# Side-chain replacements in a nanobody against TusB

The target is TusB from Oceanospirillaceae, a small subunit of a bacterial sulfurtransferase complex.

Target sequence: MSNETLHILSKGPGSADLFSKCLMTLNENDHLLLIEDGVYWATKGVAEALDSIPCSVSLLKADLEARGVSNTLGNVVDDNEFVNLTANYKRSISWF

Starting nanobody sequence: EVQLVESGGGLVQAGGSLRLSCVASGIGANLLLAAWYRQPPGNERDWVATILGELTYYADSVKGRFTVSRDNAKNTLYLQMNSLEPEDTATYYCWDLKRFIWGQGTLVTVSS

Folding the sequences together gives this model.
């Protein structure tokens, strides 16, 4: 239906309270984009512990490669797809 | 519904050890995504450690001295603190990442 909010999370496991706040804010018409250290949240254990995330989750390819993170759950997006995500949502929230 | 209760704090001499516990209770309670924070007297809460399923992460200031673990059968998160220093004095809080809840805290005082 509508693309409401793009949530961009750049902080990793050292900012657990920030991640929790972000999760509580997500709605079904939103999108969660993990960049920088935020890509560490997209592990198999995290996905299994969360019954469901109400929206799509994407991870920036460059940040995954820079950190050697594999076995992630979610959509891997490149820089062009990142730009398209920012252009296709009504608003964005940066979680830092 | 879900509640977190920390315990195990107290007064300890520098160089000593303590083990803190955080028990989760209530329907659906677990600690698969959880963290320890601490608040030194008169200061902001500082991150100590995070556990994400089987993966653990530590603040640089506690790495090698503190160990987080979880007993799933008891819904209990532990923080083993070794080689304690006066700067480790703080109220220690358990945080449930999924449910966005804190425990009430347990005070650790490390005397020199």
């Amino acid at each position: 239906m509508s693309n409401e909010t793009l949530h961009i999370l750049s902080k990793g496991p050292g900012s657990a309270d920030l991640f929790s706040k972000c999760l509580m804010t997500l709605n079904e018409n939103d999108h969660l984009l993990l960049i920088e250290d935020g890509v560490y949240w997209a592990t198999k254990g995290v996905a299994e512990a969360l019954d469901s995330i109400p929206c799509s989750v994407s991870l920036l390819k460059a940040d995954l490669e820079a950190r050697g993170v594999s076995n992630t759950l979610g959509n891997v997006v490149d820089d062009n797809e990142f730009v398209n995500l920012t252009a296709n949502y009504k608003r964005s929230i940066s979680w830092f | 519904e879900v509640q977190l209760v920390e315990s195990g704090g107290g007064l300890v001499q520098a160089g000593g050890s303590l083990r803190l516990s955080c028990v989760a209770s209530g329907i659906g309670a677990n600690l698969l995504l959880a963290a320890w924070y601490r608040q030194p007297p008169g200061n902001e809460r500082d991150w100590v450690a995070t556990i994400l399923g089987e993966l653990t992460y530590y603040a640089d200031s506690v790495k090698g001295r503190f160990t987080v673990s979880r007993d799933n059968a008891k819904n209990t998160l532990y923080l083993q603190m070794n080689s304690l220093e006066p700067e480790d004095t703080a109220t220690y809080y358990c945080w449930d990442l999924k449910r966005f809840i804190w425990g009430q805290g347990t005070l650790v005082t490390v005397s020199s």

The site spans two stretches of TusB, Pro13 to Met24 and Tyr40 to Leu50, each part loop and part helix. Numbering is sequential along each chain, with no antibody scheme.

Every structure and binding outcome here is computed, and nothing has been measured. Each design is compared with the baseline, the best design so far. Replacements are always in the nanobody, and the residues they contact belong to TusB.

## Design 1

Alanine 35 goes to proline, tyrosine 57 to serine and leucine 97 to threonine. Ala35 grazes Ala16 and Tyr57 rests on Pro13. Leu97 contacts Ala16 and Trp41, and its backbone hydrogen-bonds to Ser20.

There is reason to expect much weaker binding. No reliable pose emerges, so any explanation is tentative: serine and threonine offer less nonpolar surface, and proline may distort the strand.

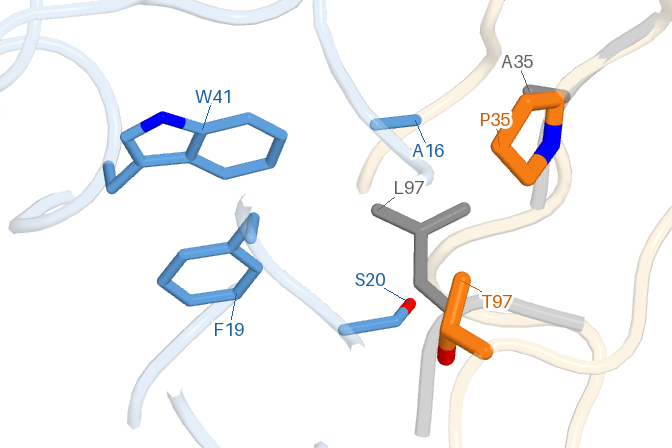
Leucine 97 to threonine and alanine 35 to proline, overlaid on the baseline pose near Ala16, Ser20 and Trp41, with old side chains gray, new ones orange and target residues blue. Here and below, any dashes link polar atoms that lie close in one sampled model; a bond that most other predictions lack is treated as absent in the text.

## Design 2

Consider leucine 33 to isoleucine, tyrosine 57 to tryptophan and lysine 98 to alanine. Leu33 lies against Val46, Ala49 and Leu50, and Tyr57 against Pro13. Lys98 touches Leu50 and hydrogen-bonds to the Ala49 backbone.

Together they worsen predicted binding. The model finds no convincing placement, leaving no contacts to explain why.

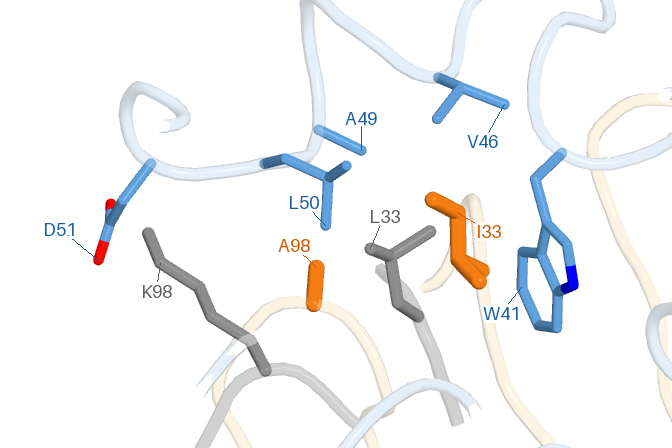
Leucine 33 to isoleucine and lysine 98 to alanine, near Val46, Ala49 and Leu50.

## Design 3

Leucine 32 becomes asparagine, leucine 33 phenylalanine and tyrosine 57 glutamate. The old residues respectively brush Ala49, cover the Val46 patch and meet Pro13.

Introduced into the baseline, these produce a large predicted loss, with an uncertain pose. Glutamate may be a poor partner for proline's nonpolar ring, and phenylalanine may crowd the helix.

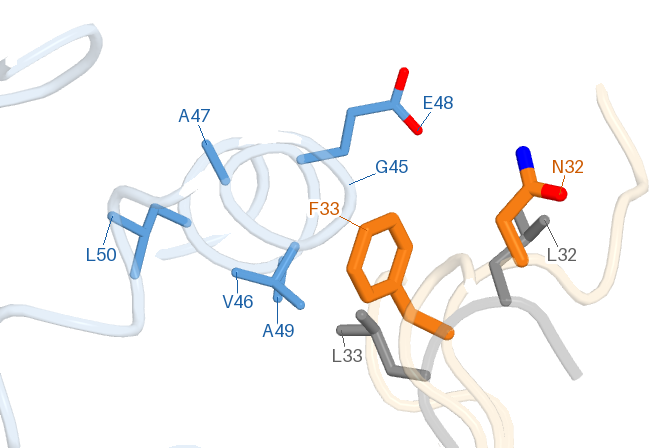
Leucine 33 to phenylalanine and leucine 32 to asparagine, beside Val46, Ala49 and Leu50.

## Design 4

Here leucine 33 goes to valine, leucine 97 to aspartate and lysine 98 to tryptophan. Leu33 and Lys98 share Ala49 and Leu50, while Leu97 sits by Ala16 and Trp41.

The computation predicts much weaker binding and cannot settle on a pose. Aspartate is a plausible culprit, since burying a charge among nonpolar groups is costly.

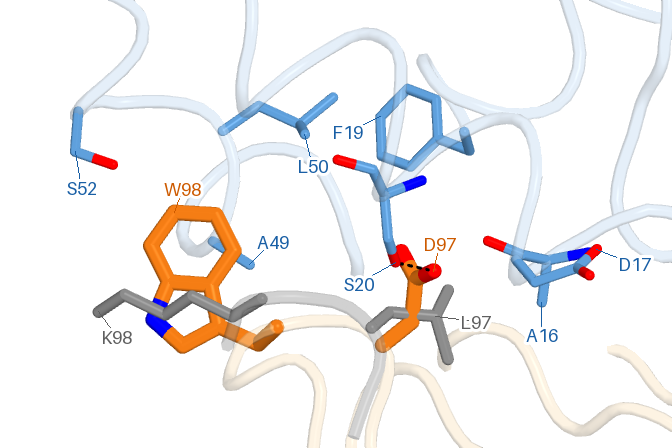
Leucine 97 to aspartate and lysine 98 to tryptophan, near Ala16, Ser20, Ala49 and Leu50.

## Design 5

Alanine 35 and leucine 52 each go to methionine, and lysine 98 to tryptophan. Ala35 just reaches Ala16, Leu52 contacts Pro13, Trp41 and Val46, and Lys98 meets Ala49 and Leu50.

My guess, going by the prediction, is far weaker binding. There is no trustworthy pose, but the added bulk at 35 and 98 may not fit.

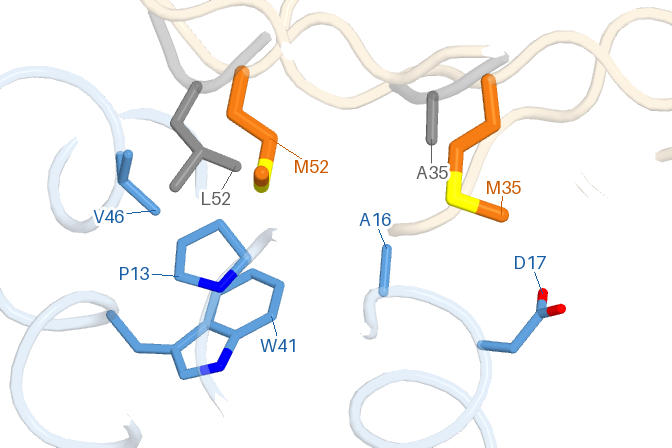
Leucine 52 and alanine 35 to methionine, near Pro13, Ala16, Trp41 and Val46.

## Design 6

Leucines 33 and 97 each become isoleucine, and lysine 98 becomes alanine. Leu33 covers Val46, Ala49 and Leu50, Leu97 meets Ala16 and Trp41, and Lys98 bonds to the Ala49 backbone.

We can expect much stronger binding, and all three carry forward as the new baseline. Ile97 keeps the old contacts, including the backbone bond to Ser20, and adds Phe19. Ile33 holds Val46 and Ala49, while Ala98 gives up the hydrogen bond and hardly reaches the target.

Design 2 shares the replacements at 33 and 98, which hints that isoleucine's branching fits well at 97. However, the two designs also differ at 57, so the cause is not isolated.

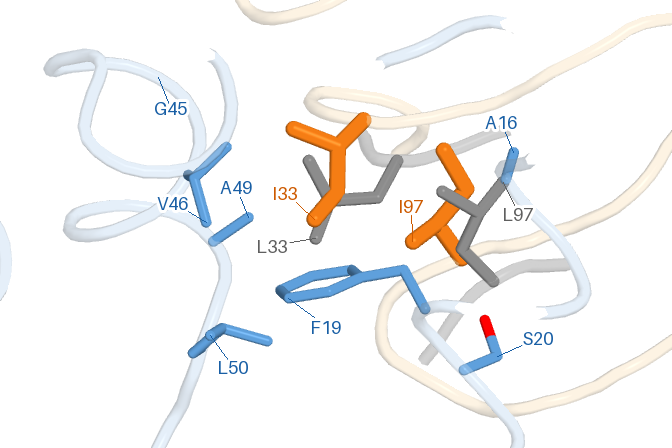
Leucines 97 and 33 to isoleucine, with Ala16, Phe19, Ser20, Val46 and Ala49.

## Design 7

Take isoleucine 33 to serine, tyrosine 57 to phenylalanine and alanine 98 to tyrosine. Ile33 rests on Val46 and Ala49, Tyr57 on Pro13, and Ala98 skims Ala49 and Leu50.

This combination greatly worsens modelled binding. Tyr98 reaches Phe19, Leu23, Val46 and Ala49 and bonds to the Trp41 backbone, and Phe57 adds Tyr40. But Ser33 only grazes Val46. The nanobody also loses Leu32's contact with Ala49, Tyr37's packing against Asp17 and Trp95's hydrogen bond to Ser20. The new ring may gain its contacts by displacing more useful ones.

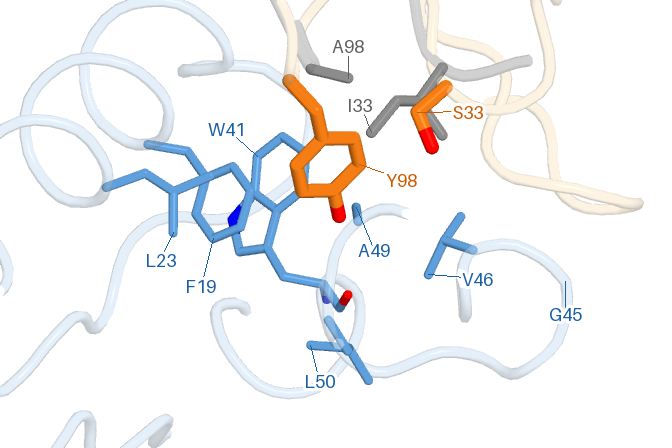
Alanine 98 to tyrosine and isoleucine 33 to serine, among Phe19, Leu23, Trp41, Val46 and Ala49.

## Design 8

Glycine 53 goes to tyrosine, tyrosine 57 to tryptophan and tryptophan 95 to tyrosine. Gly53 scarcely meets Gly45, and Tyr57 touches Pro13. Trp95 lies across Ala16, Asp17 and Ser20, hydrogen-bonding to the serine.

Added to the baseline, these yield a predicted gain, and all three are kept. Tyr53 settles on Gly45, Trp57 spans Pro13 and Tyr40, and Tyr95 preserves tryptophan's contacts. Ile33 picks up Leu50, while Leu52 loses Pro13.

Glycine leaves backbone exposed for a flat ring to cover, so broader aromatic contact plausibly helps. Trp57 also appears in the weaker design 2, so its value may depend on context.

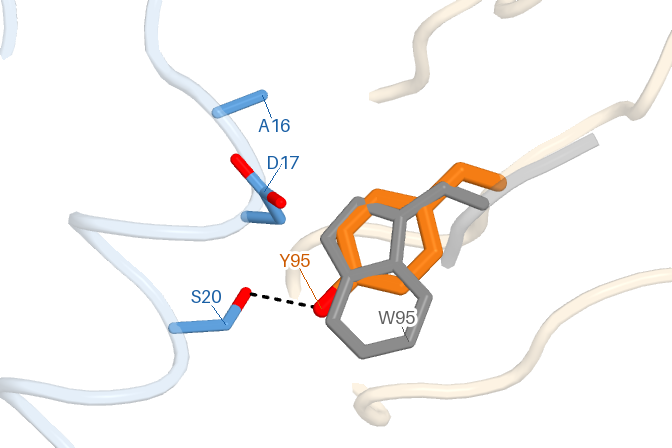
Tryptophan 95 to tyrosine, beside Ala16, Asp17 and Ser20.

## Design 9

Tyrosine 53 becomes phenylalanine, and isoleucine 97 and phenylalanine 100 each become leucine. Tyr53 covers Gly45, Ile97 meets Ala16, Phe19 and Trp41, and Phe100 lies along Ser20, Leu23 and Met24.

Binding is computed to weaken sharply, with no dependable pose. All three new residues are hydrophobic, which suggests that shape, or Tyr53's hydroxyl, matters too.

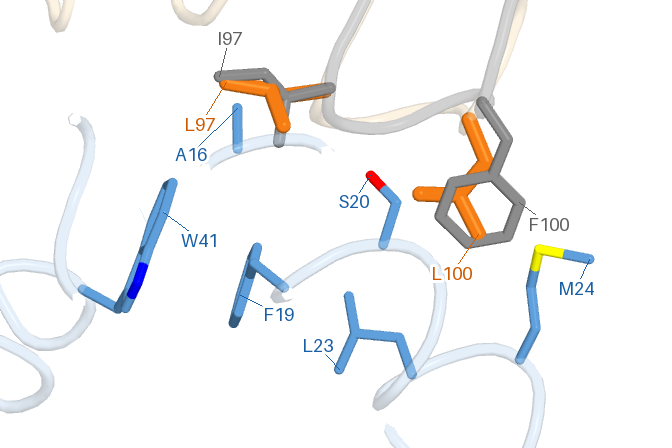
Isoleucine 97 and phenylalanine 100 to leucine, near Phe19, Leu23, Met24 and Trp41.

## Design 10

Threonine 50 goes to isoleucine, leucine 55 to glutamate and tyrosine 95 to phenylalanine. Thr50 hydrogen-bonds to the Pro13 backbone, Leu55 touches Thr43, and Tyr95 bonds to Ser20.

My reading of the prediction is much weaker binding. The placement is unresolved, but removing two hydroxyls could leave their target partners unsatisfied.

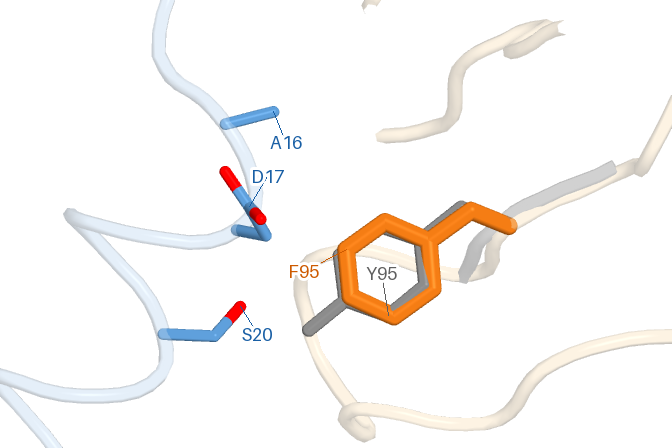
Tyrosine 95 to phenylalanine, overlaid on the baseline pose by Ala16, Asp17 and Ser20.

## Design 11

Leucine 52 becomes phenylalanine, tyrosine 53 glutamine and phenylalanine 100 histidine. The old residues contact Trp41 and Val46, Gly45, and the Ser20 to Met24 helix, respectively.

There are grounds to expect far weaker binding, with no clear pose. Glutamine and histidine probably cover these surfaces less well, and phenylalanine may crowd Trp41.

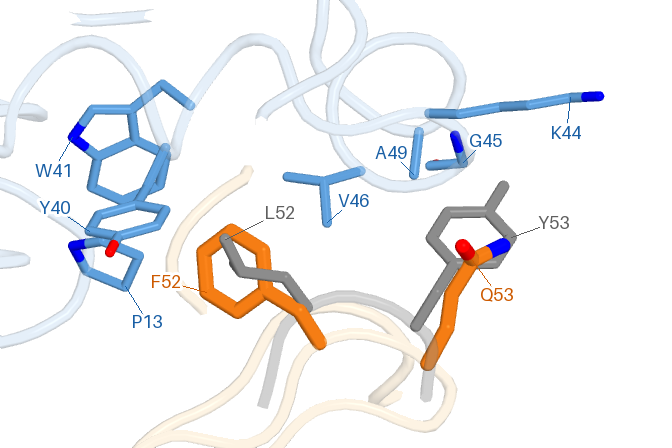
Leucine 52 to phenylalanine and tyrosine 53 to glutamine, near Trp41, Gly45 and Val46.

## Design 12

Consider leucine 32 to asparagine, isoleucine 33 to valine and threonine 50 to serine. Leu32 brushes Ala49, Ile33 spans Val46, Ala49 and Leu50, and Thr50 touches and bonds to Pro13.

The set worsens predicted binding. Ser50 preserves both Pro13 interactions, but Asn32 makes no lasting contact and Val33 retains only Ala49. Leu52 regains Pro13, while Leu55 leaves Thr43. Valine may be too short to span the patch.

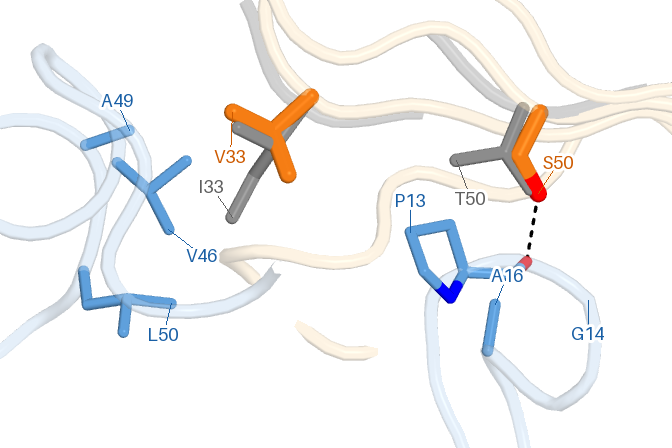
Isoleucine 33 to valine and threonine 50 to serine, with Pro13, Val46, Ala49 and Leu50.

## Design 13

Leucine 32 goes to methionine, tyrosine 53 to arginine and tyrosine 95 to valine. Leu32 skims Ala49, Tyr53 covers Gly45, and Tyr95 contacts Ala16, Asp17 and Ser20.

In the baseline, these produce a large computed loss and no credible pose. Two rings disappear, and valine's side chain cannot hydrogen-bond to Ser20, either of which could contribute.

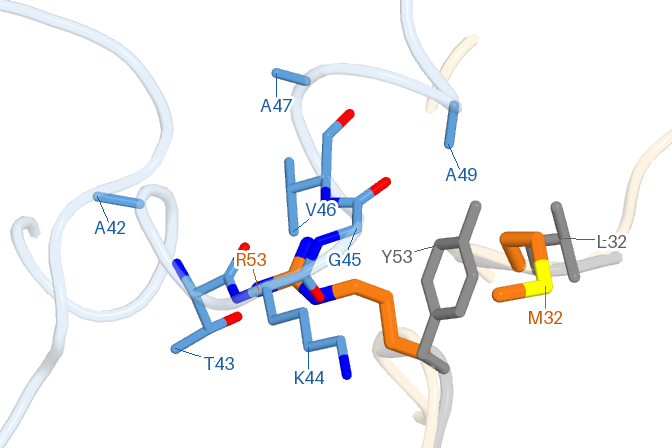
Tyrosine 53 to arginine and leucine 32 to methionine, overlaid on the baseline pose near Gly45 and Ala49.

## Design 14

Isoleucine 33 becomes valine, tryptophan 57 arginine and phenylalanine 100 tyrosine. Ile33 covers the Val46 patch, Trp57 meets Pro13 and Tyr40, and Phe100 contacts Ser20, Leu23 and Met24.

The model predicts much weaker binding and leaves the placement in doubt. Each replacement either trims nonpolar surface or adds polarity, which may suit these patches poorly.

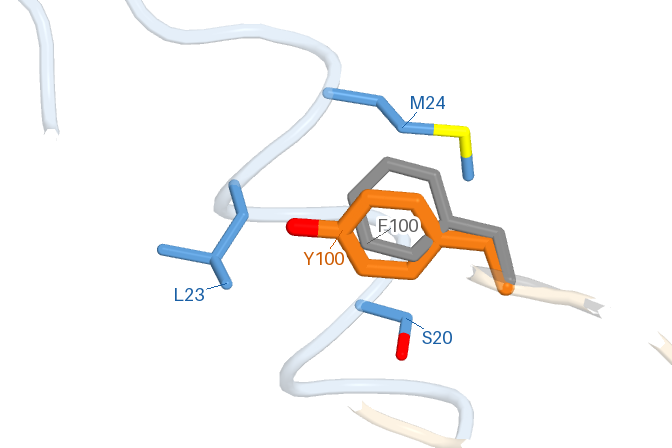
Phenylalanine 100 to tyrosine, overlaid on the baseline pose beside Ser20, Leu23 and Met24.

## Design 15

Leucine 52 goes to tryptophan, alanine 98 to serine and phenylalanine 100 to aspartate. Leu52 contacts Trp41 and Val46, Ala98 grazes Ala49 and Leu50, and Phe100 lies along Ser20, Leu23 and Met24.

My expectation from the model is far weaker binding. Trp52 adds Phe19 and Ala49, and Ser98 has no stable contact. Asp100 forms a salt bridge with Lys21 but keeps only Met24 of its old partners. Tyr53 gains Glu48 and Ile97 gains Ser20, yet Ile33 loses Val46 and Leu50, and Tyr37 stops packing against Asp17.

Tryptophan may push Ile33 aside, and the salt bridge probably cannot repay the lost hydrophobic contact.

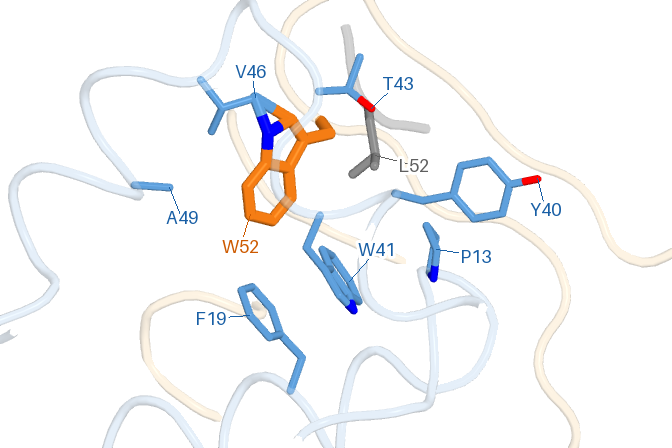
Leucine 52 to tryptophan, among Phe19, Trp41, Val46 and Ala49.

## Design 16

Leucine 52 becomes arginine, tyrosine 53 aspartate and leucine 55 phenylalanine. These CDR2 residues contact Trp41 and Val46, Gly45, and Thr43, respectively.

We should expect much weaker binding, and no firm pose is found. Two charges facing largely uncharged surface are a likely liability.

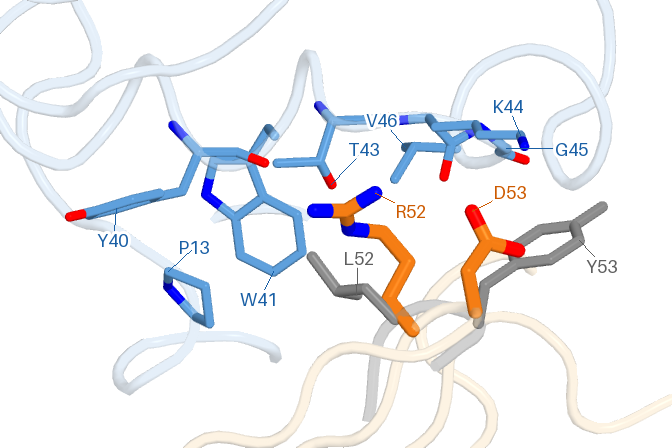
Leucine 52 to arginine and tyrosine 53 to aspartate, overlaid on the baseline pose near Trp41, Gly45 and Val46.

## The final design

Design 8 is the best overall, with a confidently modelled interface and far stronger predicted binding than the start. It carries Ile33, Tyr53, Trp57, Tyr95, Ile97 and Ala98.

Final sequence: EVQLVESGGGLVQAGGSLRLSCVASGIGANLLIAAWYRQPPGNERDWVATILYELTWYADSVKGRFTVSRDNAKNTLYLQMNSLEPEDTATYYCYDIARFIWGQGTLVTVSS

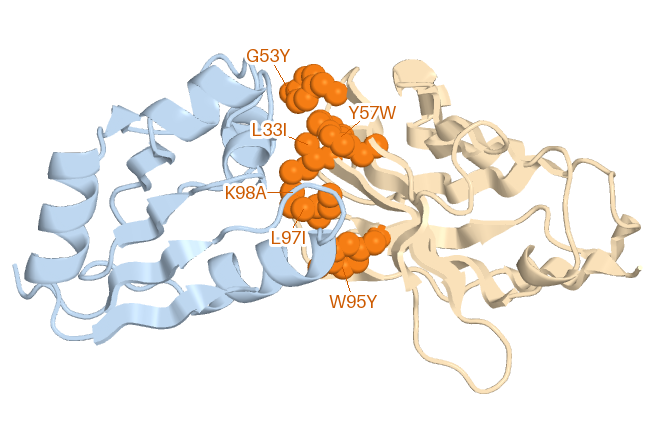
The final complex, with TusB pale blue, the nanobody pale orange and the replaced side chains as orange spheres.

## What TusB wants from a binder

Replacements come in threes here, so single-position preferences are inferences. The predictions favor medium aliphatic side chains on the hydrophobic patches: nanobody Ile97 against TusB's Ala16, Phe19 and Trp41, Ile33 against Val46, Ala49 and Leu50, and Leu52 against Trp41 and Val46, with Leu55 on Thr43. They favor rings around these, with Tyr53 on Gly45, Trp57 on Pro13 and Tyr40, and Phe100 on Leu23 and Met24.

The favored design also keeps hydrogen bonds from nanobody Tyr95 and the Ile97 backbone to Ser20, from Thr50 and Trp47 to the Pro13 backbone, and from Tyr37 to Asp17 and the Ala16 backbone. Trp47 and Tyr37 are never varied.

The predictions disfavor designs that shorten position 33, put large rings at 52 or 98, drop the hydrogen bond at 95, or place charges on the nonpolar contacts. New contacts appear to help only when the existing fit largely survives.